Target, a bacterial KTSC domain-containing protein: MEPYQNVNGNSGIAGYEIGDTCIEVEFADTGRVYCYSYKSAGRENVEEMKRLAAQGHGLNSFINRRVKYLYEK

Starting antibody Fv: VH: QVQLVESGGGVVRPGRSLRLSCAASGFTFSKFHMNWVRQAPGKGLEWVAYITYGLGRKYYRDSVKGRFTISRDDSKNTLYLQMNSLRTEDTAVYYCARGIDSRTVGSPAQLTMAVWGLGTTVTVSS VL: DIVMTQSPLSLSVTPGEPASISCRSSQSLLEEFADTLLDWYLQKPGHSPQLLIYLVSNRASGVPDRFSGSGSGTEYTLKISRVEAEDVGVYYCMQSVKNPFTFGQGTKLEIK

Structure prediction before any mutation:
């Protein structure tokens, strides 16, 4: 689990873990971890999430806008 | 077998300290959130603290915040609870509990306590 | 803090009969983003607690299908379709939606 830089200091994301076909996202308020995979959220969305996670901003907004409920169930 | 074994309980006076340990075996300890839950004699369950895997983020109930410190040593498969400034209301059986395996359930249930230890007894009395 | 209130606090059931335990939260456990983290635990006499139900309605591994969970918002229910002697103990609901995580006060189930 890698720390999310949270460049603007206002994101609720604490960390992430990049896999080959997925990304896990840890939220700061409780430490909940959501897995977004090619299967659940689509390849294009997962690859954009990996880019935003490494960039350290925009990931939470993207999740809420594009993949809000598309985590592995 | 998946197993959690607590130790370090005892009888102490108010204001003293104790350190609880929870030895884990049969699973990859570093991949799980870990919890402490207590139960006062004849009372219900009370969540105390948990620590996340990976980043090791720590969360406490308000009544123990500043007095108790949860920690983990993934190289020793061990969870700890340092309890300082003990009070009589801290008297309880203390359980170690492992979060559910989110890889098998596919939902954000890491805080659900799927595996429990046998407990260790802490008695704080004058 | 979210207060979890169970009812009844004690019940006595004839073997083979159904049982129902209610759990109410002082505020809604629904979150815009997350699933409802409402779980049920059983503590048998002389034992540690064990998980029965997670995320409102999912049975934990090895839990018989006579146990079921339901509910939404502020009202949640655990049902046992046919009570057996091994079901004796104290049942707890717990929310892990918002810190601090809180348990209900427990429901003691006995056999008549």
């Amino acid at each position: 689990m890698e720390p999310y830089q949270n460049v603007n200091g206002n994101s609720g994301i604490a960390g992430y873990e990049i896999g080959d076909t997925c990304i896990e996202v840890e939220f700061a308020d409780t430490g909940r971890v959501y897995c977004y995979s090619y299967k659940s959220a689509g390849r294009e969305n997962v690859e954009e999430m990996k880019r935003l996670a490494a960039q350290g901003h925009g990931l939470n907004s993207f999740i809420n806008r594009r993949v809000k409920y598309l985590y592995e169930k | 077998q998946v197993q959690l074994v607590e130790s370090g309980g005892g009888v102490v006076r108010p204001g003293r300290s104790l350190r609880l340990s929870c030895a884990a075996s049969g699973f990859t300890f570093s991949k799980f959130h870990m919890n402490w839950v207590r139960q006062a004699p004849g009372k219900g369950l009370e969540w105390v603290a948990y620590i996340t895997y990976g980043l090791g983020r720590k969360y406490y109930r308000d009544s123990v915040k500043g007095r108790f410190t949860i920690s983990r040593d993934d190289s020793k498969n061990t969870l700890y609870l340092q309890m300082n400034s003990l009070r009589t209301e801290d008297t309880a059986v203390y359980y170690c509990a492992r979060g559910i395996d989110s890889r098998t359930v596919g939902s954000p249930a890491q805080l659900t306590m799927a595996v429990w230890g046998l407990g260790t007894t802490v008695t704080v009395s004058s | 803090d979210i207060v979890m209130t169970q009812s009844p606090l004690s019940l006595s059931v004839t073997p083979g009969e159904p049982a129902s335990i209610s759990c109410r939260s002082s505020q809604s456990l629904l979150e815009e983003f997350a699933d409802t983290l409402l779980d049920w635990y059983l503590q048998k006499p002389g034992h540690s607690p064990q998980l029965l139900i997670y995320l409102v309605s999912n049975r934990a591994s090895g839990v018989p299908d006579r146990f079921s969970g339901s509910g939404s918002g502020t009202e949640y229910t655990l049902k046992i379709s046919r009570v057996e002697a091994e079901d004796v103990g104290v049942y707890y609901c717990m929310q892990s939606v918002k810190n601090p995580f809180t348990f209900g006060q427990g429901t003691k189930l006995e056999i008549k």

The site centres on the target's strand from Gly31 to Tyr36 and the loop before it. VH meets that loop, Val33, and a patch formed by Met1, Pro3 and Ala14, while VL reaches Arg32, Tyr34, Lys68 and Tyr71. Numbering is sequential along each chain. Binder residues are labelled VH or VL, and all others belong to the target. Every structure and outcome here is computed, and none has been confirmed by experiment.

## Design 1

How does substituting VL Glu31 to Gln alter the starting design's interaction with the target?

Prediction: The interaction is diminished. In CDR-L1, the glutamate forms a salt bridge with target Arg32, whereas neutral glutamine only grazes Tyr69. Losing the charge probably explains the drop, and the starting design remains the current lead.

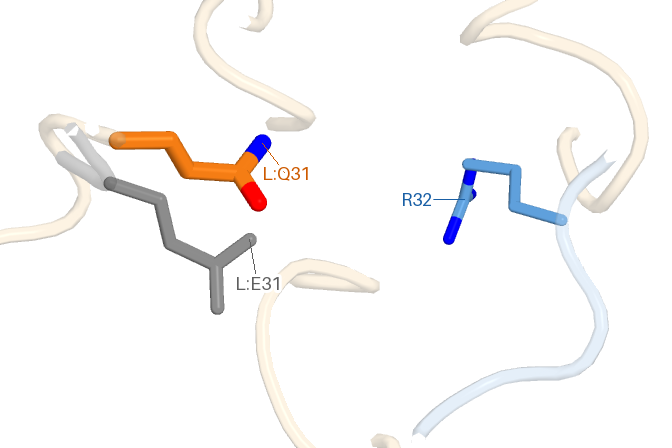
VL Glu31 to Gln beside target Arg32, with the old side chain gray, the new one orange and the target blue. The close-ups each come from a single predicted structure, whose polar contacts are dashed; a bond that most other predictions lack is treated as absent in the text.

## Design 2

What's the likely effect of VL Phe33 to Tyr?

Prediction: Likely no real change in binding. Phenylalanine rests against target Tyr34, Ile63 and Lys68. Tyrosine instead meets Asn64 and hydrogen-bonds through its backbone to Tyr71, which loses its bond to VL Asp35. These exchanges appear to cancel, so phenylalanine stays.

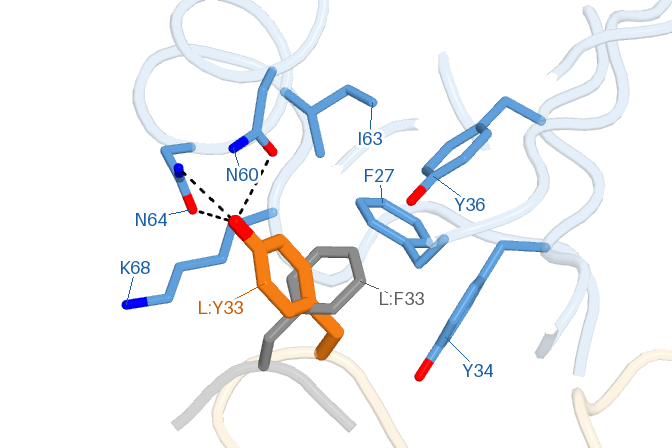
VL Phe33 to Tyr among target Tyr34, Ile63, Asn64 and Lys68.

## Design 3

If built, would the VL Ala34 to Gly variant outbind the current lead?

Prediction: Most likely, yes. Alanine has no lasting contact, and glycine merely brushes target Tyr69. Nearby, however, the VL Phe33 backbone gains a hydrogen bond to Tyr71, and VL Glu31 trades its Arg32 salt bridge for a hydrogen bond to Tyr34. Glycine's flexibility may let CDR-L1 settle better, despite some lost contacts. This design becomes the current lead.

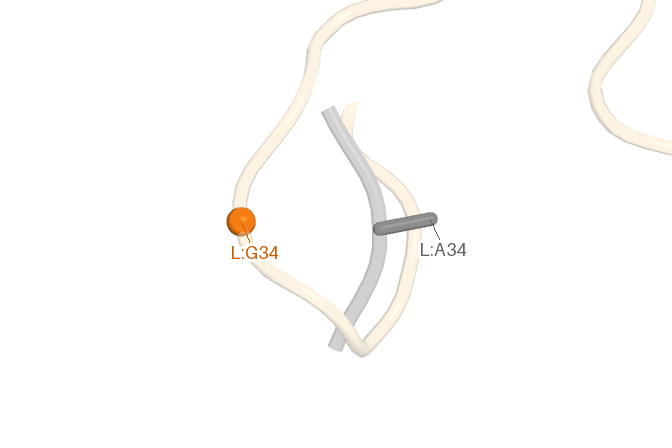
VL Ala34 to Gly, with the old binder overlaid on the new pose.

## Design 4

How do VH Leu55 to Tyr and VH Tyr59 to Asn together alter the interaction?

Prediction: It weakens, and neither is kept. In CDR-H2, leucine covers target Met1, Pro3 and Ala14; its replacement also reaches Glu2 and bonds to the target backbone. Asparagine, though, gives up the old tyrosine's hold on Ala28 through Gly31, and VH Tyr50 loses Thr30. Either substitution could be responsible.

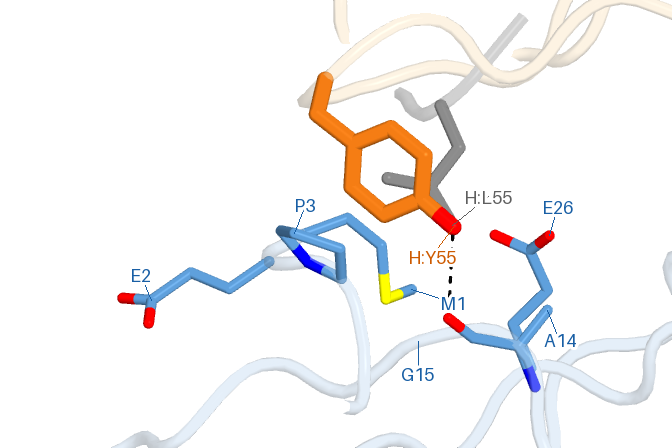
VH Leu55 to Tyr near target Met1, Glu2, Pro3 and Ala14.

## Design 5

What's the likely effect of VH Pro108 to Gly with VL Phe33 to Trp?

Prediction: Likely a loss in binding, so the current lead stands. The CDR-H3 proline lies against target Tyr34, which glycine hardly reaches. Tryptophan keeps phenylalanine's contacts with Phe27, Tyr34, Lys68 and Tyr71. Lost packing or the bulkier ring could be the cost, but the pairing cannot separate them.

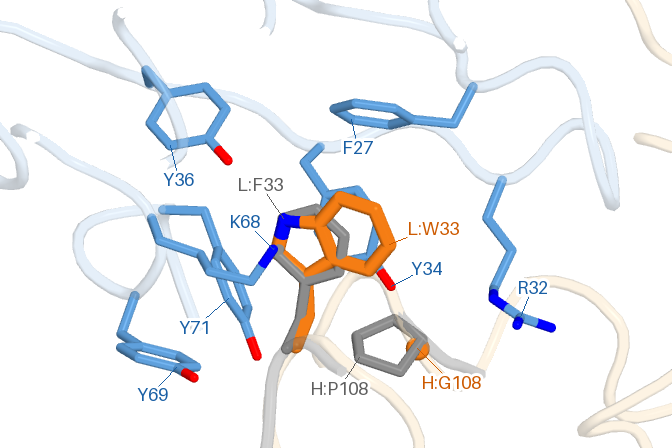
VL Phe33 to Trp and VH Pro108 to Gly around target Phe27, Tyr34, Lys68 and Tyr71.

## Design 6

Would a VL Asp35 to Leu variant beat the current lead at binding?

Prediction: Most likely, yes. Aspartate hydrogen-bonds to target Tyr71, while leucine packs against it, and VH Gly106 gains a backbone bond with Lys73. A nonpolar neighbour plausibly suits the aromatic ring better than a charge that is costly to remove from water. Leucine joins VL Gly34 in the current lead.

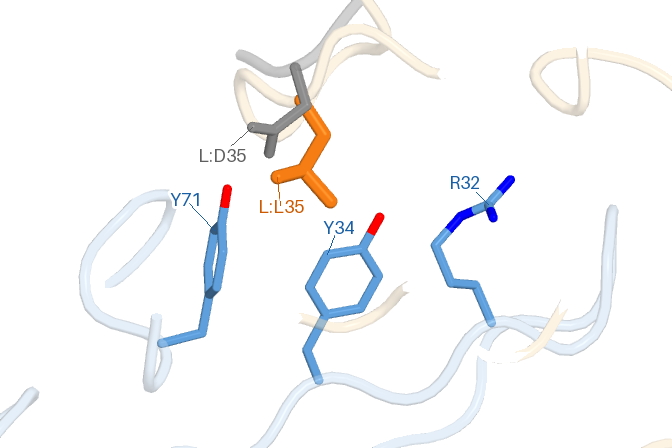
VL Asp35 to Leu beside target Arg32, Tyr34 and Tyr71.

## Design 7

How does combining VH Pro108 to Gly with VL Glu32 to Ser alter the interaction?

Prediction: It is essentially unaltered, and neither is kept. Glycine exchanges proline's packing against target Arg32, Tyr34 and Tyr71 for a backbone hydrogen bond with Val33, while VH Ser107 gains contacts with Tyr34, Cys35 and Tyr71. The new serine forfeits glutamate's salt bridge to Lys68. Gains and losses may balance.

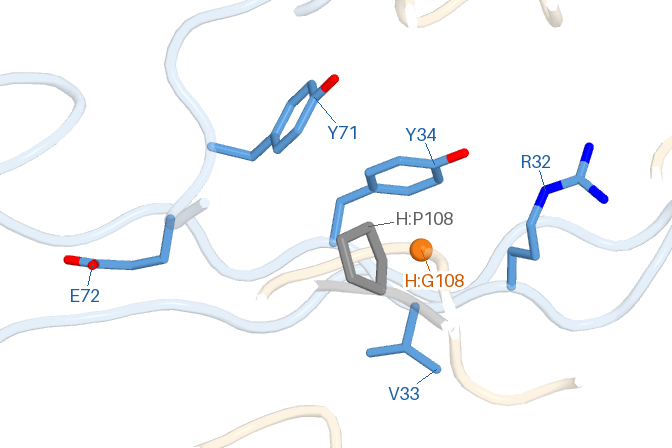
VH Pro108 to Gly near target Arg32, Val33, Tyr34 and Tyr71.

## Design 8

What's the likely effect of VH Gly106 to Gln plus VH Leu111 to Asp?

Prediction: Likely weaker binding, so both are dropped. Glutamine leans on target Lys73 but lacks glycine's backbone bond to it. Aspartate loses leucine's contact with Thr30 and skims Arg32 without forming a salt bridge. Either CDR-H3 change could account for the decline.

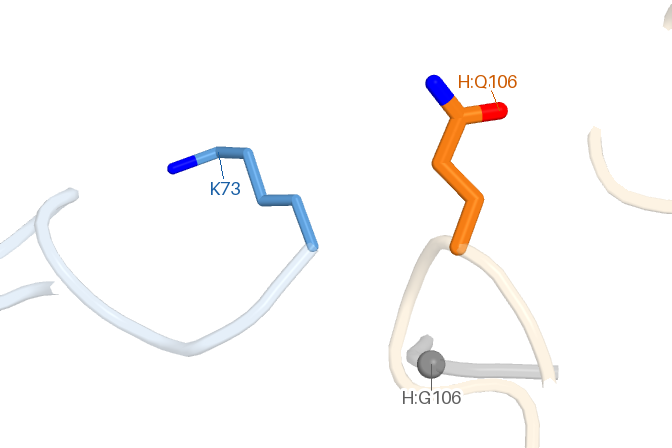
VH Gly106 to Gln beside target Lys73.

## Design 9

Assuming the VH Ser102 to Thr variant were built, would it outbind the current lead?

Prediction: Probably not; they'd be even. Neither residue makes steady contact from this CDR-H3 position, so the extra methyl group seems to have little to offer. Serine stays.

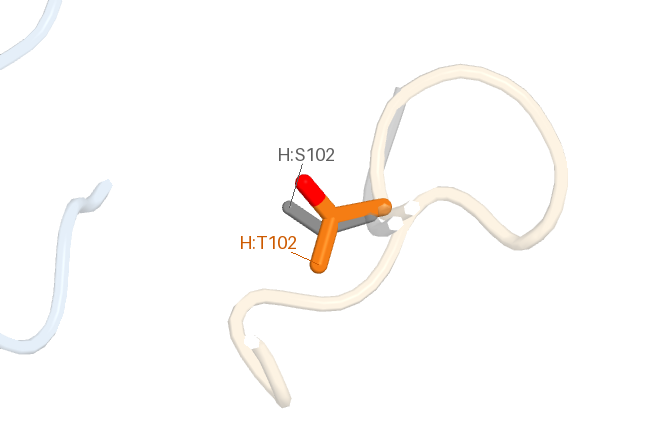
VH Ser102 to Thr, with no target residue close enough to show.

## Design 10

How does the VH Tyr59 to Phe substitution alter the interaction?

Prediction: It stays about the same. Removing the hydroxyl removes hydrogen bonds to the backbone of target Ala28 and Gly31, but the ring still covers Asp29 and Thr30. VH Arg57 may compensate through new bonds, including a salt bridge to Glu26. Tyrosine is retained.

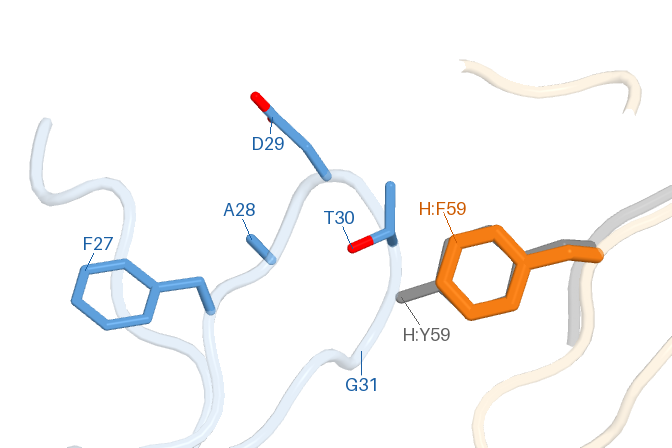
VH Tyr59 to Phe along target Phe27 through Gly31.

## Design 11

What's the likely effect of VH Pro108 to Ala?

Prediction: Likely no real change, so proline stays. Alanine keeps the packing against target Arg32 and Tyr34 but loses Tyr71. Unlike proline, it has a backbone NH, which may explain its new hydrogen bond with Val33. Meanwhile, VH Gly106 loses its bond to Lys73.

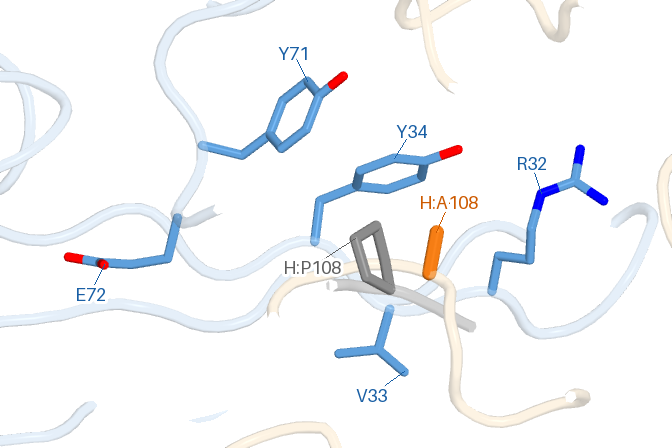
VH Pro108 to Ala near target Arg32, Val33, Tyr34 and Tyr71.

## Design 12

If built, would the VH His33 to Tyr variant beat the current lead?

Prediction: Probably not; it would fall short. Both CDR-H1 residues hydrogen-bond to the backbone of target Gly31, and tyrosine adds packing there. VH Tyr53 loses Met1, but the contacts do not clearly explain the decline. Histidine stays.

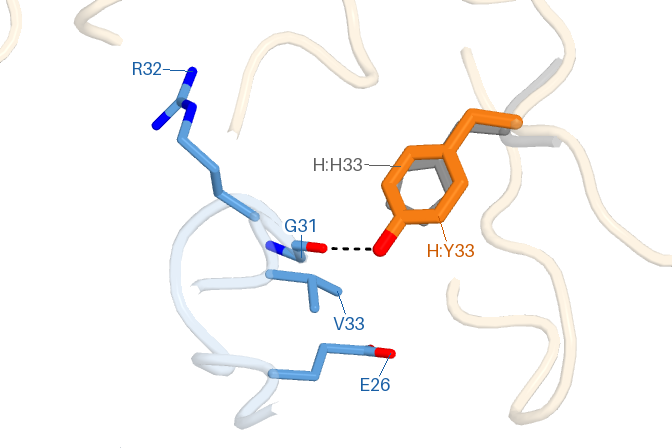
VH His33 to Tyr beside target Glu26, Gly31, Arg32 and Val33.

## Design 13

How does substituting VH Leu55 to Gly alter the interaction?

Prediction: It is greatly diminished. Leucine covers target Met1, Pro3 and Ala14, and glycine has no side chain to take over. The size of the loss suggests that this hydrophobic patch is an anchor. Leucine is retained.

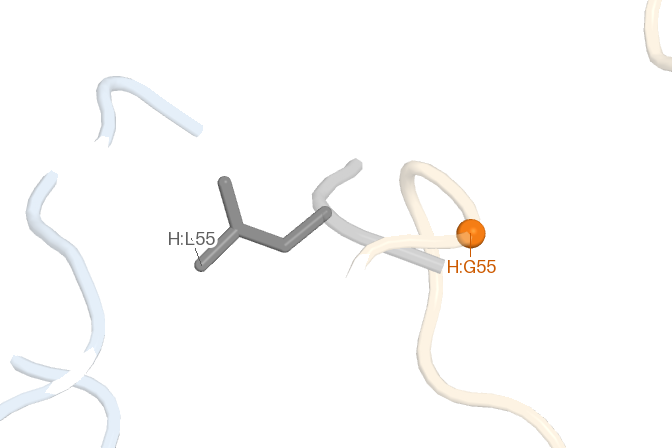
VH Leu55 to Gly, with the old binder overlaid on the new pose.

## Design 14

What's the likely effect of VH Tyr59 to Ser?

Prediction: Likely little change, and the current lead stands. Serine abandons tyrosine's contacts with target Ala28 through Gly31, so these appear dispensable. That hints that VH Leu55 to Tyr is the liability in Design 4, although it is not tested alone.

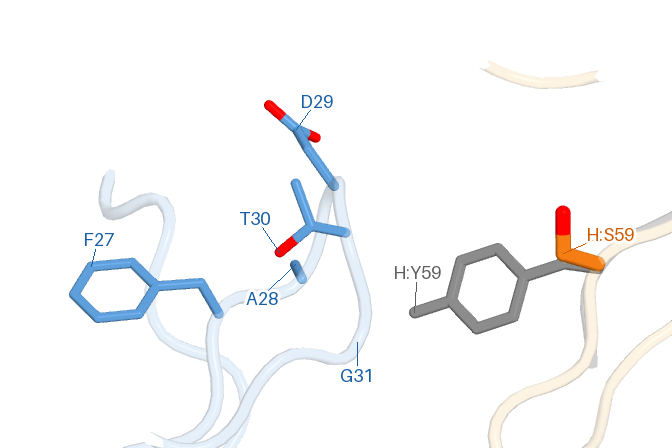
VH Tyr59 to Ser along target Phe27 through Gly31.

## Design 15

Would a VL Leu35 to Ile variant bind better than the current lead?

Prediction: Probably not; they'd be level. Both isomers sit against target Tyr71, suggesting that nonpolar character matters more here than branching. Leucine stays.

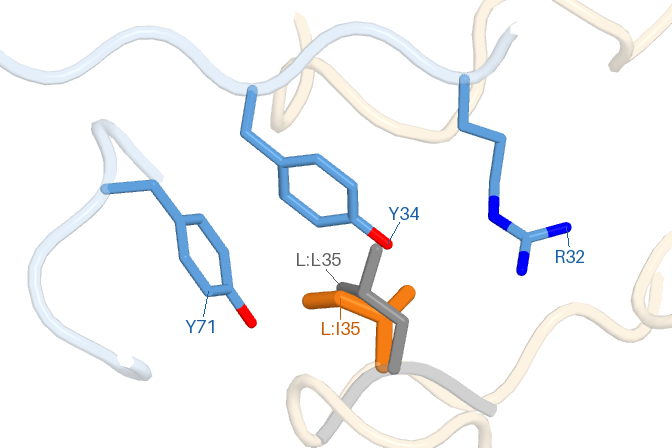
VL Leu35 to Ile beside target Arg32, Tyr34 and Tyr71.

## Design 16

How do VH Pro108 to Gly and VL Phe101 to Leu together alter the interaction?

Prediction: It is enhanced, and both are kept. Glycine again trades proline's packing for a backbone bond with target Val33, while VH Ser107 engages Tyr34 and Cys35. In CDR-L3, phenylalanine only grazes Thr30, and leucine has no steady contact. Unlike Design 7, this design retains the VL Glu32 salt bridge to Lys68, which may matter, but neither substitution can be credited alone.

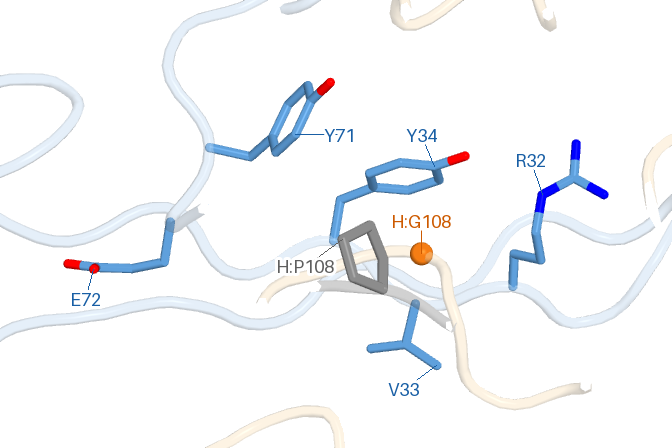
VH Pro108 to Gly among target Arg32, Val33, Tyr34, Tyr71 and Glu72.

## The overall best

Design 16 ranks highest, combining VH Pro108 to Gly with VL Ala34 to Gly, VL Asp35 to Leu and VL Phe101 to Leu. Its interface is modelled confidently, and its predicted binding is far better than the starting design's.

Its sequence: VH: QVQLVESGGGVVRPGRSLRLSCAASGFTFSKFHMNWVRQAPGKGLEWVAYITYGLGRKYYRDSVKGRFTISRDDSKNTLYLQMNSLRTEDTAVYYCARGIDSRTVGSGAQLTMAVWGLGTTVTVSS VL: DIVMTQSPLSLSVTPGEPASISCRSSQSLLEEFGLTLLDWYLQKPGHSPQLLIYLVSNRASGVPDRFSGSGSGTEYTLKISRVEAEDVGVYYCMQSVKNPLTFGQGTKLEIK

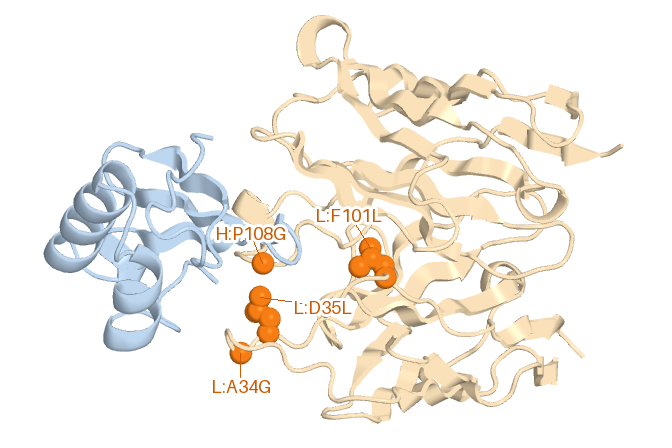
The whole complex, with the target pale blue, the binder pale orange and the substituted side chains as orange spheres.

## What this target wants

In VH, the predictions favor leucine at position 55 against the target's hydrophobic patch, and histidine at 33 beside target Gly31. They also favor glycine at VH 108, bonding to the target Val33 backbone, when paired with VL Leu101. VH position 59 tolerates either an aromatic ring or serine.

In VL, they favor glutamate at 31 near target Arg32, flexible glycine at 34, and leucine or isoleucine at 35 against target Tyr71. The best design also keeps VL Glu32 paired with target Lys68 and the VL Phe33 ring against target Tyr34.

Above all, the predictions argue against removing the VH Leu55 side chain. They also disfavor neutralizing VL Glu31, enlarging VH His33 to tyrosine, and combining VH Gln106 with VH Asp111.